Replacements in a minibinder against Waddlia chondrophila shikimate kinase

Target, shikimate kinase from Waddlia chondrophila: MESTMNRSTNSKIVLIGYRGVGKTTLGKALADTLKRPFIDTDDLIVQAAKRSIPEIFNHEGEPGFRLIEKRVIASINIPNAVIACGGGAILDSDNVRSLKNNGYLLWLTATSGTLLCRISNEANRPPLTLLPPLEEIETVLKQRTPLYAQYADRTLSTEGKSIQKLLDEIIKDL

Starting minibinder: SFFKEEELKELFKKKFGMGEEEAKKRAKRYKKAGEEQEKRFKEQGITDEKELERAMKEWLKEEMVRLFFLLRGDS

The two are predicted to dock like this:
Amino acid sequence: MESTMNRSTNSKIVLIGYRGVGKTTLGKALADTLKRPFIDTDDLIVQAAKRSIPEIFNHEGEPGFRLIEKRVIASINIPNAVIACGGGAILDSDNVRSLKNNGYLLWLTATSGTLLCRISNEANRPPLTLLPPLEEIETVLKQRTPLYAQYADRTLSTEGKSIQKLLDEIIKDL
Amino acid sequence: SFFKEEELKELFKKKFGMGEEEAKKRAKRYKKAGEEQEKRFKEQGITDEKELERAMKEWLKEEMVRLFFLLRGDS
């Protein structure tokens, strides 16, 4: 007896990938198209801490930020949500376990050059002035790409694609 | 002159949880960047020693936040 129920009707859709790959923008559009709730884990962190992410880092450093992140991810209990997940969340296997619990992990990719371009064009961020940011992005991707690949249920390149094209590709294979 | 390499190294280890080798590498870069930033503040007219110290510390704090966002890849 074969189930005709697919995971898109009753499971989380979790977008993973590095900063600038478009998780929040695409996630909001996907949630709207599917008529599902949208969750950005960074918003949950800010709400839980009652502080901005720079303030969390300034007071508690990255270790403090990671503890709050783990707590909020564990608290997600909306089974059909579309979740934009912080780029480093997959570094902790407890977070991955929580997200994969009735969850479909979609890895969004772009080349490091494209990511640098997108990050450099963010209007409300300080300019990248003192470090070779492409080398920093490549270092992070080298660390994280094996984990993204290991945990993802599907990979989707964002390179040169419109939001509508991406939505069509995601929905086609749900 | 405001930042010693060893002090920067320990700060990177504490704020980011970095290992010794990575923290040492970054401390060298930031010591040099700090020397250049100190010159820029002085050229902008910040000549009072306490004011310059506060400006340099705030600059470093902002640079570390910027680095945090870049290295973490978080939105």

All structures here, and every gain, loss or lack of change, are computational estimates rather than measurements.

Round 1 applied p.Lys14Leu, p.Phe16His and p.Arg72Glu to the starting design, giving a poorer predicted binder. In helix 1, position 14 still only grazed target Pro63, and His16 still lay against target Phe57. In helix 3, Glu72 turned a like-charge approach to target Arg66 into a salt bridge, but lost a backbone hydrogen bond to target Arg144. Better charge pairing was not enough, and the start remained the working design.

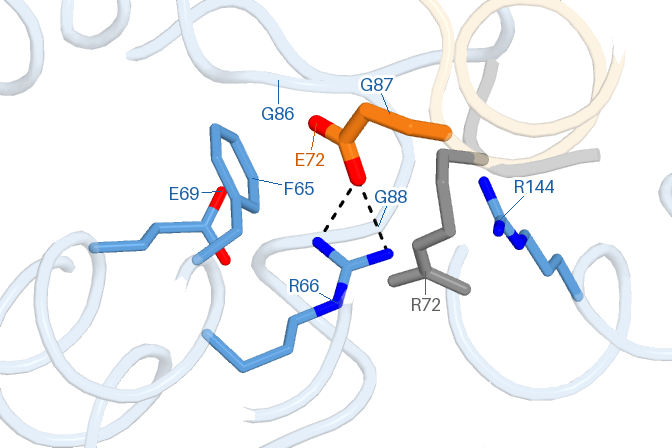
The p.Arg72Glu replacement near target Arg66 and Arg144, with the old side chain gray, the new one orange and target residues blue. The close-ups each come from a single predicted structure, whose polar contacts are dashed; some don't hold up in repeat predictions, and the text doesn't count them.

Round 2 combined p.Lys15Ser and p.Phe16Met, and the design was predicted to bind much worse. No reliable placement on the target emerged. Both original residues had rested on target Phe57, and Lys15 had also hydrogen-bonded to the backbones of target Asn58 and Glu62. Serine may be too short to substitute there. The pair was dropped.

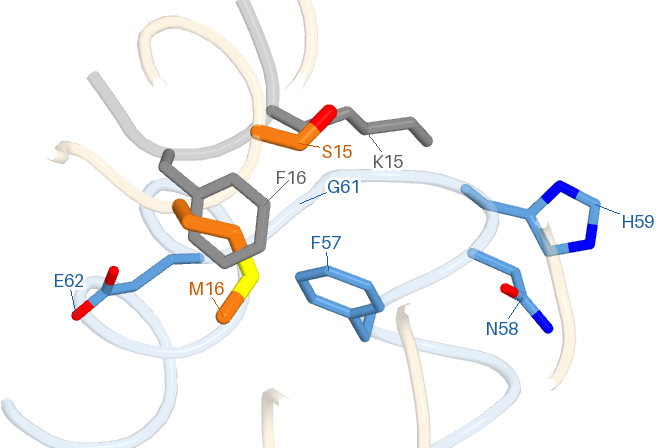
The site of p.Lys15Ser and p.Phe16Met, with target Phe57, Asn58 and Glu62.

In round 3, p.Val65Thr and p.Leu71Arg in helix 3 produced a better predicted binder. Thr65 made lighter contact with target Pro54 and Phe57 than valine had. Leu71 had leaned on target Glu136, whereas Arg71 formed a salt bridge with target Glu62 and kept the backbone hydrogen bond to target Arg144. A positive charge plausibly suits these acidic surroundings, though neither replacement was tested alone. Both entered the working design.

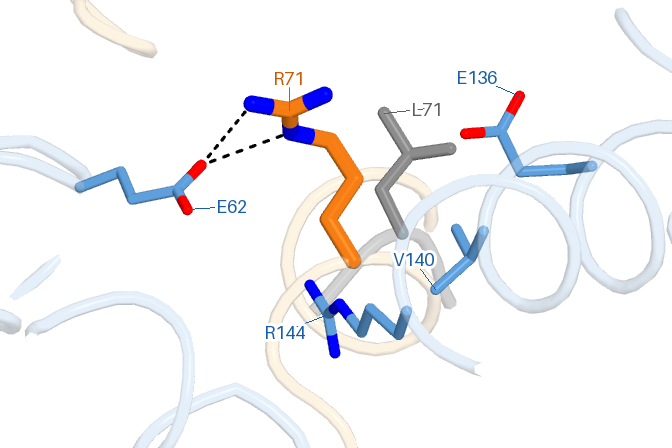
The p.Leu71Arg replacement among target Glu62, Glu136, Val140 and Arg144.

Round 4 tried p.Phe16Lys and p.Arg40Ile, which were predicted to bind far worse. Lys16 still met target Phe57, and Ile40 in helix 2 brushed target Leu130, where arginine had made no lasting contact. A charged residue may be a poor partner for the Phe57 ring, but the contacts did not explain so large a loss. Neither was kept.

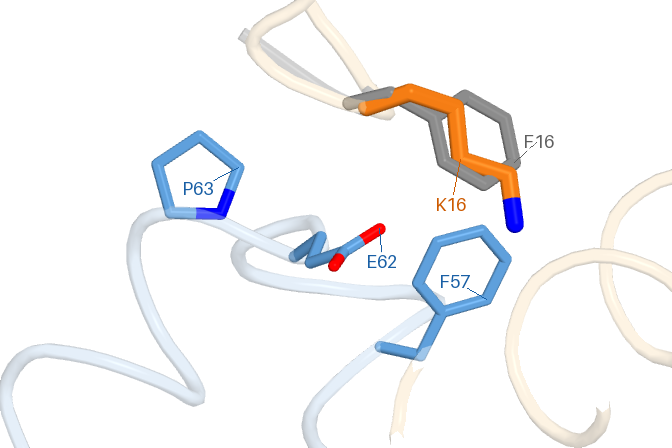
The p.Phe16Lys replacement beside target Phe57, Glu62 and Pro63.

With p.Glu62Trp, p.Phe68Tyr and p.Gly73Lys, round 5 gave a much poorer predicted binder. Its position on the target could not be modelled with confidence. Binder Glu62 had lacked a steady partner, but Phe68 had nestled among target Ile53, Phe57, Glu62 and Phe65, and Gly73 in the C-terminal tail had bonded backbone to backbone with target Gly87. Added bulk at either site could have disrupted the fit. All were discarded.

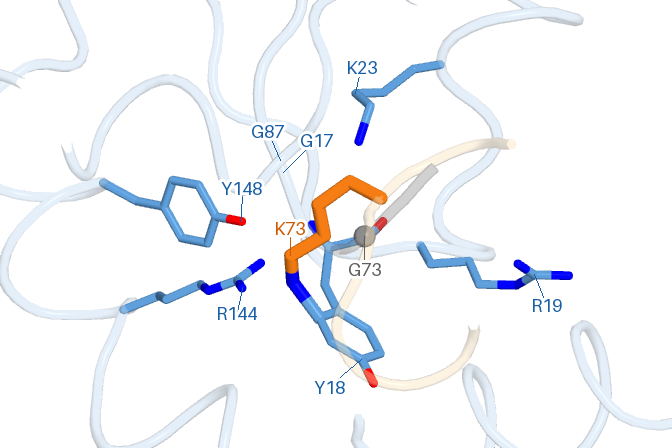
The site of p.Gly73Lys, with target Arg19, Lys23 and Gly87.

Round 6 paired p.Lys15Leu with p.Phe16Tyr, and predicted binding was worse. Leu15 kept the contact with target Phe57 and the backbone bond to target Glu62, but had no amine to hydrogen-bond to the backbones of target Phe57 and Asn58. Tyr16 added contact with target Glu62, while binder Phe69 lost target Ile53. The missing lysine bonds were a plausible cost, and the working design stayed as it was.

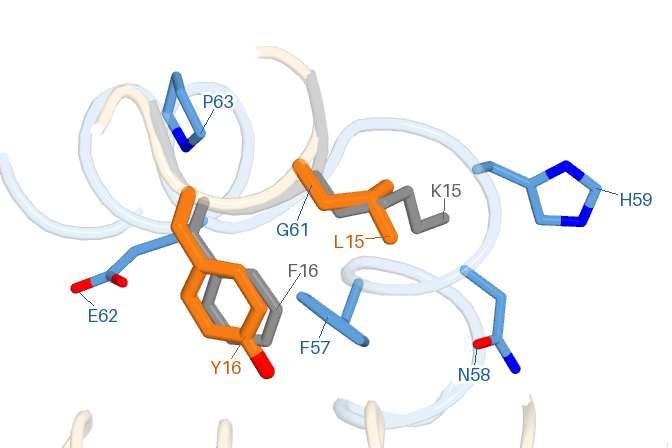
The p.Lys15Leu and p.Phe16Tyr replacements around target Phe57, Asn58 and Glu62.

Round 7 introduced p.Glu63Ala and p.Phe69Leu in helix 3, and the result was predicted to bind better. Ala63 gave up contact with target Thr129 and only skimmed target Leu128. Leu69 no longer reached target Ile53, but kept target Pro54 and a backbone hydrogen bond to target Arg19. Meanwhile binder Thr65 settled onto target Pro54 and Phe57, and binder Lys61 onto target Asn58. The smaller side chains may have let the helix seat more closely. Both were carried forward.

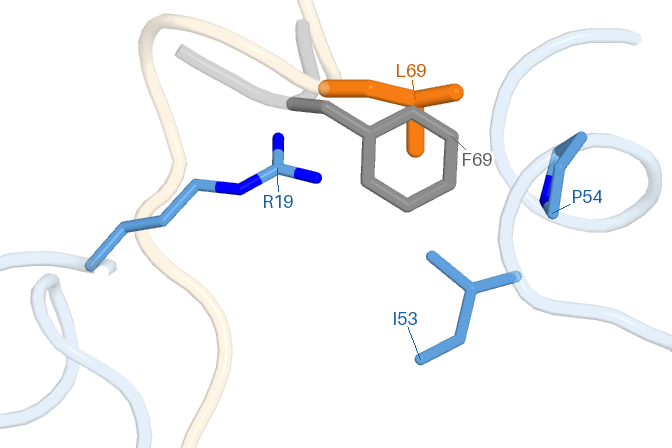
The p.Phe69Leu replacement with target Arg19, Ile53 and Pro54.

In round 8, p.Lys15Arg and the reversion p.Arg71Leu made a far poorer predicted binder. Arg15 retained the lysine's contacts and also lay against target Asn58. Leu71 kept target Val140 and Arg144, but lost the salt bridge that Arg71 was by then making with target Glu136. Binder Lys61 and Thr65 also slipped from target Asn58 and Phe57, respectively. Together with round 3, this suggested value in a positive charge at 71, although Arg15 could have contributed to the loss. Neither was retained.

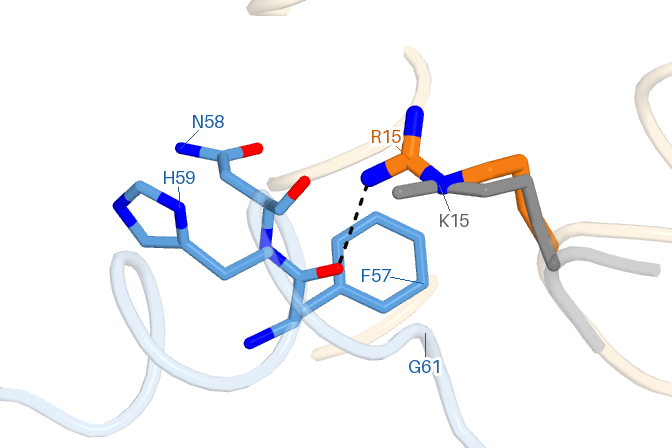
The p.Lys15Arg replacement next to target Phe57, Asn58 and Gly61.

Round 9 tested p.Arg66Leu with p.Phe68Trp, a combination predicted to bind worse. Binder position 66 shifted from target Leu128 to Arg125 and Pro126. Trp68 kept the phenylalanine's neighbors and added a hydrogen bond to target Glu62, but binder Met64 lost target Phe57. The larger ring may have displaced nearby packing. The pair was set aside.

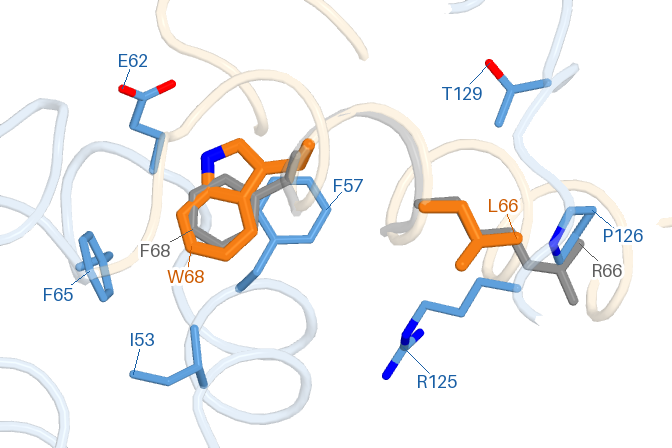
The p.Phe68Trp and p.Arg66Leu replacements, with target Phe57, Glu62, Phe65, Arg125 and Pro126.

Round 10 brought together p.Phe16Leu, p.Asp74Ser and p.Ser75Glu, and the design was a poorer predicted binder. Leu16 stayed on target Phe57. In the tail, Ser74 hydrogen-bonded to target Asp42, giving up the aspartate's salt bridge with target Arg19. Glu75 exchanged the serine's hydrogen bonds to target Asp40 and Asp42 for bonds to the backbones of target Gly20, Gly22 and Lys23, and approached the like-charged target Glu122. The original tail probably matched these charges better, and no replacement was kept.

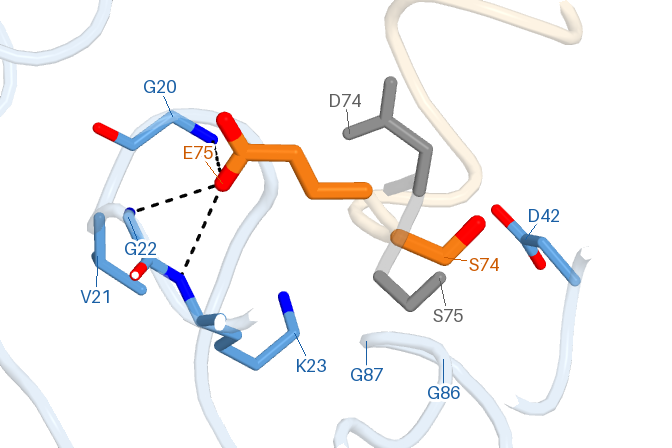
The p.Ser75Glu and p.Asp74Ser replacements near target Gly20, Gly22, Lys23 and Asp42.

Round 11 made p.Lys61Arg, p.Leu67Phe and p.Phe68Met in helix 3, and predicted binding became much worse. Arg61 lost target Asn58, while Phe67 lay against target Glu136 as leucine had. Met68 touched target Pro54 and Phe57 but no longer Ile53, Glu62 or Phe65, and binder Thr65 lost its hold on the target. A flexible chain may fill the site at 68 less well than a flat ring. The working design was unchanged.

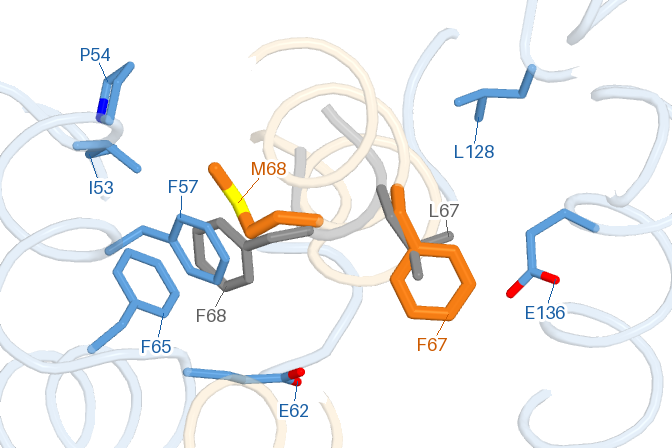
The p.Phe68Met and p.Leu67Phe replacements, with target Ile53, Pro54, Phe57, Phe65 and Glu136.

In round 12, p.Lys61Arg and p.Leu67Gln left predicted binding about the same. Arg61 rested on target Asn58 like the lysine before it, and the amide of Gln67 hydrogen-bonded to target Glu136 in place of leucine's nonpolar contact. Arg61 thus seemed tolerable, pointing to the other replacements as likelier causes of the loss in round 11. The pair was not adopted.

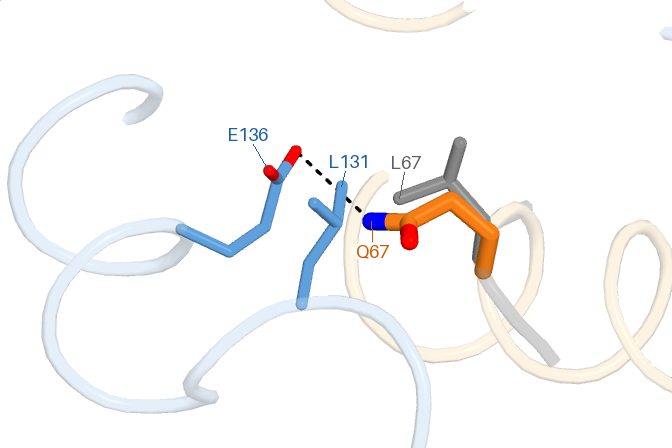
The p.Leu67Gln replacement beside target Leu131 and Glu136.

Round 13 used p.Trp59Met and p.Lys61Asn, and this variant was predicted to bind worse. Met59 lay against target Leu130, where tryptophan had only brushed target Leu128. The shorter Asn61 scarcely reached target Asn58, and binder Arg66 lost target Leu128. Reach may matter at 61, or the tryptophan may support the binder's own fold. Both were dropped.

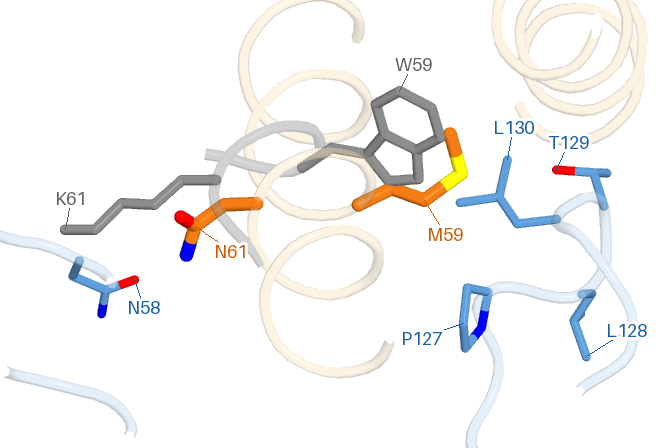
The p.Trp59Met and p.Lys61Asn replacements, with target Asn58, Leu128 and Leu130.

For round 14, the replacements were p.Phe16His and p.Gly73Lys, yielding a much poorer predicted binder. His16 remained on target Phe57. Lys73 pressed against target Gly86 and Gly87 without the glycine's backbone bond to Gly87, and binder Arg72 lost its backbone bonds to target Gly88 and Arg144. As in round 5, a large side chain at 73 may have crowded the tail, although His16 had also appeared in a poorer design. Neither was kept.

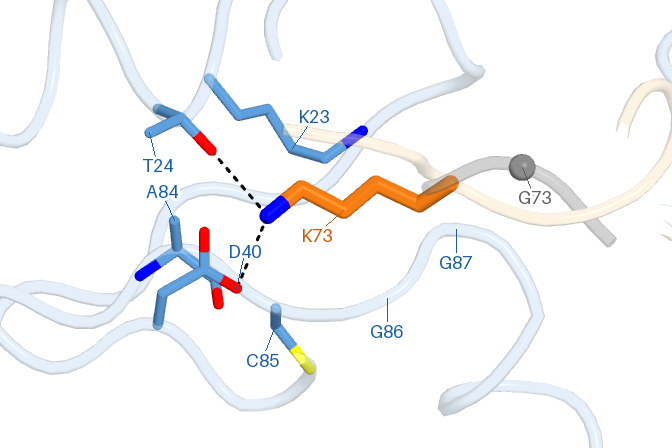
The p.Gly73Lys replacement near target Cys85, Gly86 and Gly87.

Round 15 joined p.Arg66Lys to p.Phe68Met, and the design was predicted to bind far worse. Lys66 left target Leu128 and only grazed target Glu122. Met68 kept target Ile53 and Phe57 but missed Glu62 and Phe65, while binder Lys15, Lys61 and Met64 lost contacts at target Phe57 or Asn58. This again suggested that the Phe68 ring supports the surrounding patch. The working design stood.

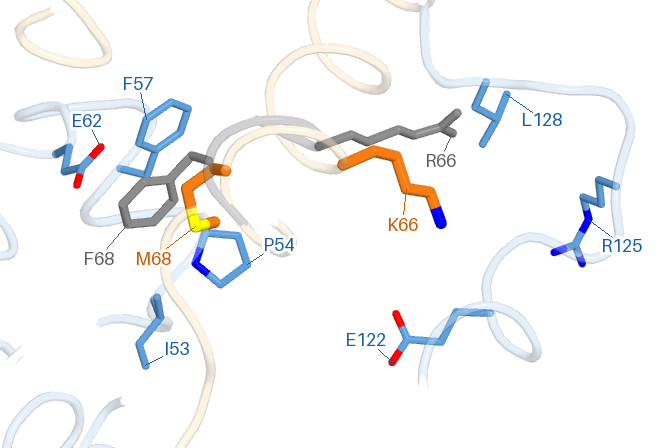
The p.Phe68Met and p.Arg66Lys replacements, with target Ile53, Phe57, Glu62, Glu122 and Leu128.

Round 16 comprised p.Arg26Gln, p.Glu62Leu and p.Asp74Asn, and gave a poorer predicted binder. Gln26 in helix 2 lost the salt bridge to target Glu136, and binder Leu62 found no steady partner. Asn74 hydrogen-bonded to target Asp40 instead of pairing with target Arg19. Removing these complementary charges was a plausible cause, and the set was discarded.

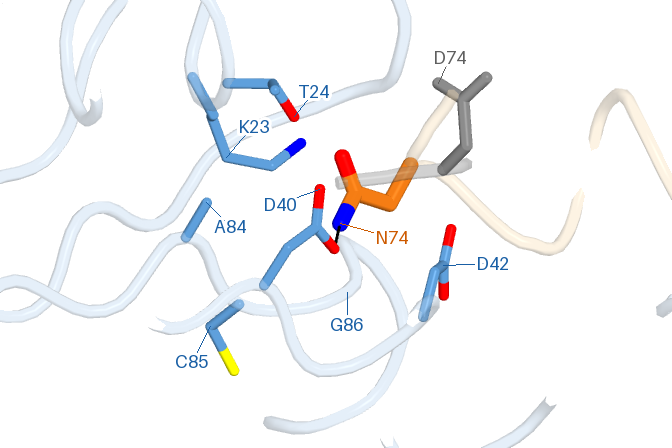
The p.Asp74Asn replacement among target Lys23, Asp40, Asp42 and Gly86.

In round 17, p.Phe16Met, p.Gly17Met and p.Leu67Gln made a better predicted binder. Met16 stayed on target Phe57. Met17, in the loop after helix 1, lay against target Glu62 and Pro63, where glycine had hardly touched Pro63. Gln67 hydrogen-bonded to target Glu136 and also met target Leu131. Binder Lys15 gained packing with target Asn58 and Gly61 but lost its bond to the Phe57 backbone, and binder Phe68 lost target Ile53. Since Gln67 had been part of a neutral pair, the new surface at 17 was a plausible contributor, though it was not isolated. All three joined the working design.

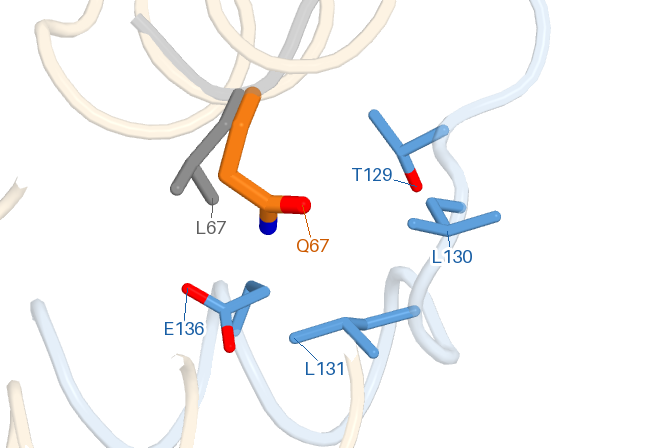
The p.Leu67Gln replacement with target Thr129, Leu130, Leu131 and Glu136.

That design was the best overall, predicted to bind far better than the start and with a confidently modelled interface. It carried p.Phe16Met, p.Gly17Met, p.Glu63Ala, p.Val65Thr, p.Leu67Gln, p.Phe69Leu and p.Leu71Arg.

Final minibinder: SFFKEEELKELFKKKMMMGEEEAKKRAKRYKKAGEEQEKRFKEQGITDEKELERAMKEWLKEAMTRQFLLRRGDS

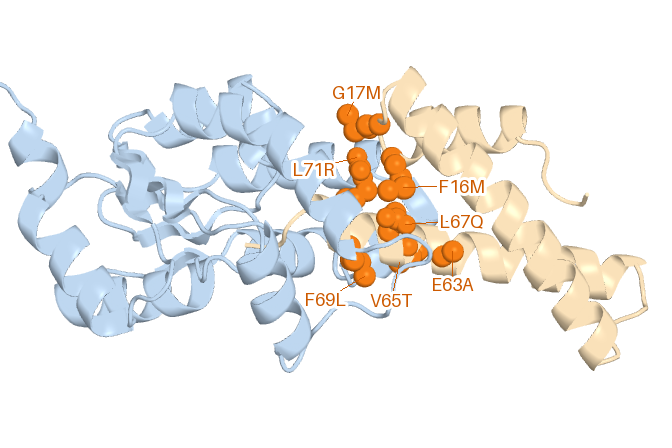
The whole final complex, with the target pale blue, the binder pale orange and side chains that differ from the start as orange spheres.

Because replacements always came in groups, preferences at single positions remain inferences. Around target Phe57, the predictions favor binder Phe68 and Lys15, supported by methionines at 16, 17 and 64, a long basic residue at 61, and the modestly sized Thr65 and Leu69 against target Pro54. Near target Glu136, they favor positive charges at binder 26 and 71 and accept a hydrogen-bonding glutamine at 67. Binder Tyr30, Ala33, Trp59 and Leu70 covered the nonpolar residues from target Leu130 to Ile137. In the tail, the predictions favor Arg72 reaching target Asp42, glycine at 73 against target Gly87, an aspartate at 74 for target Arg19, and a small hydroxyl-bearing residue at 75 for target Asp40 and Asp42. They argue against replacing binder Lys15 or Phe68, putting histidine or lysine at 16, adding bulk at 73, or removing the charges at 26, 71 and 74.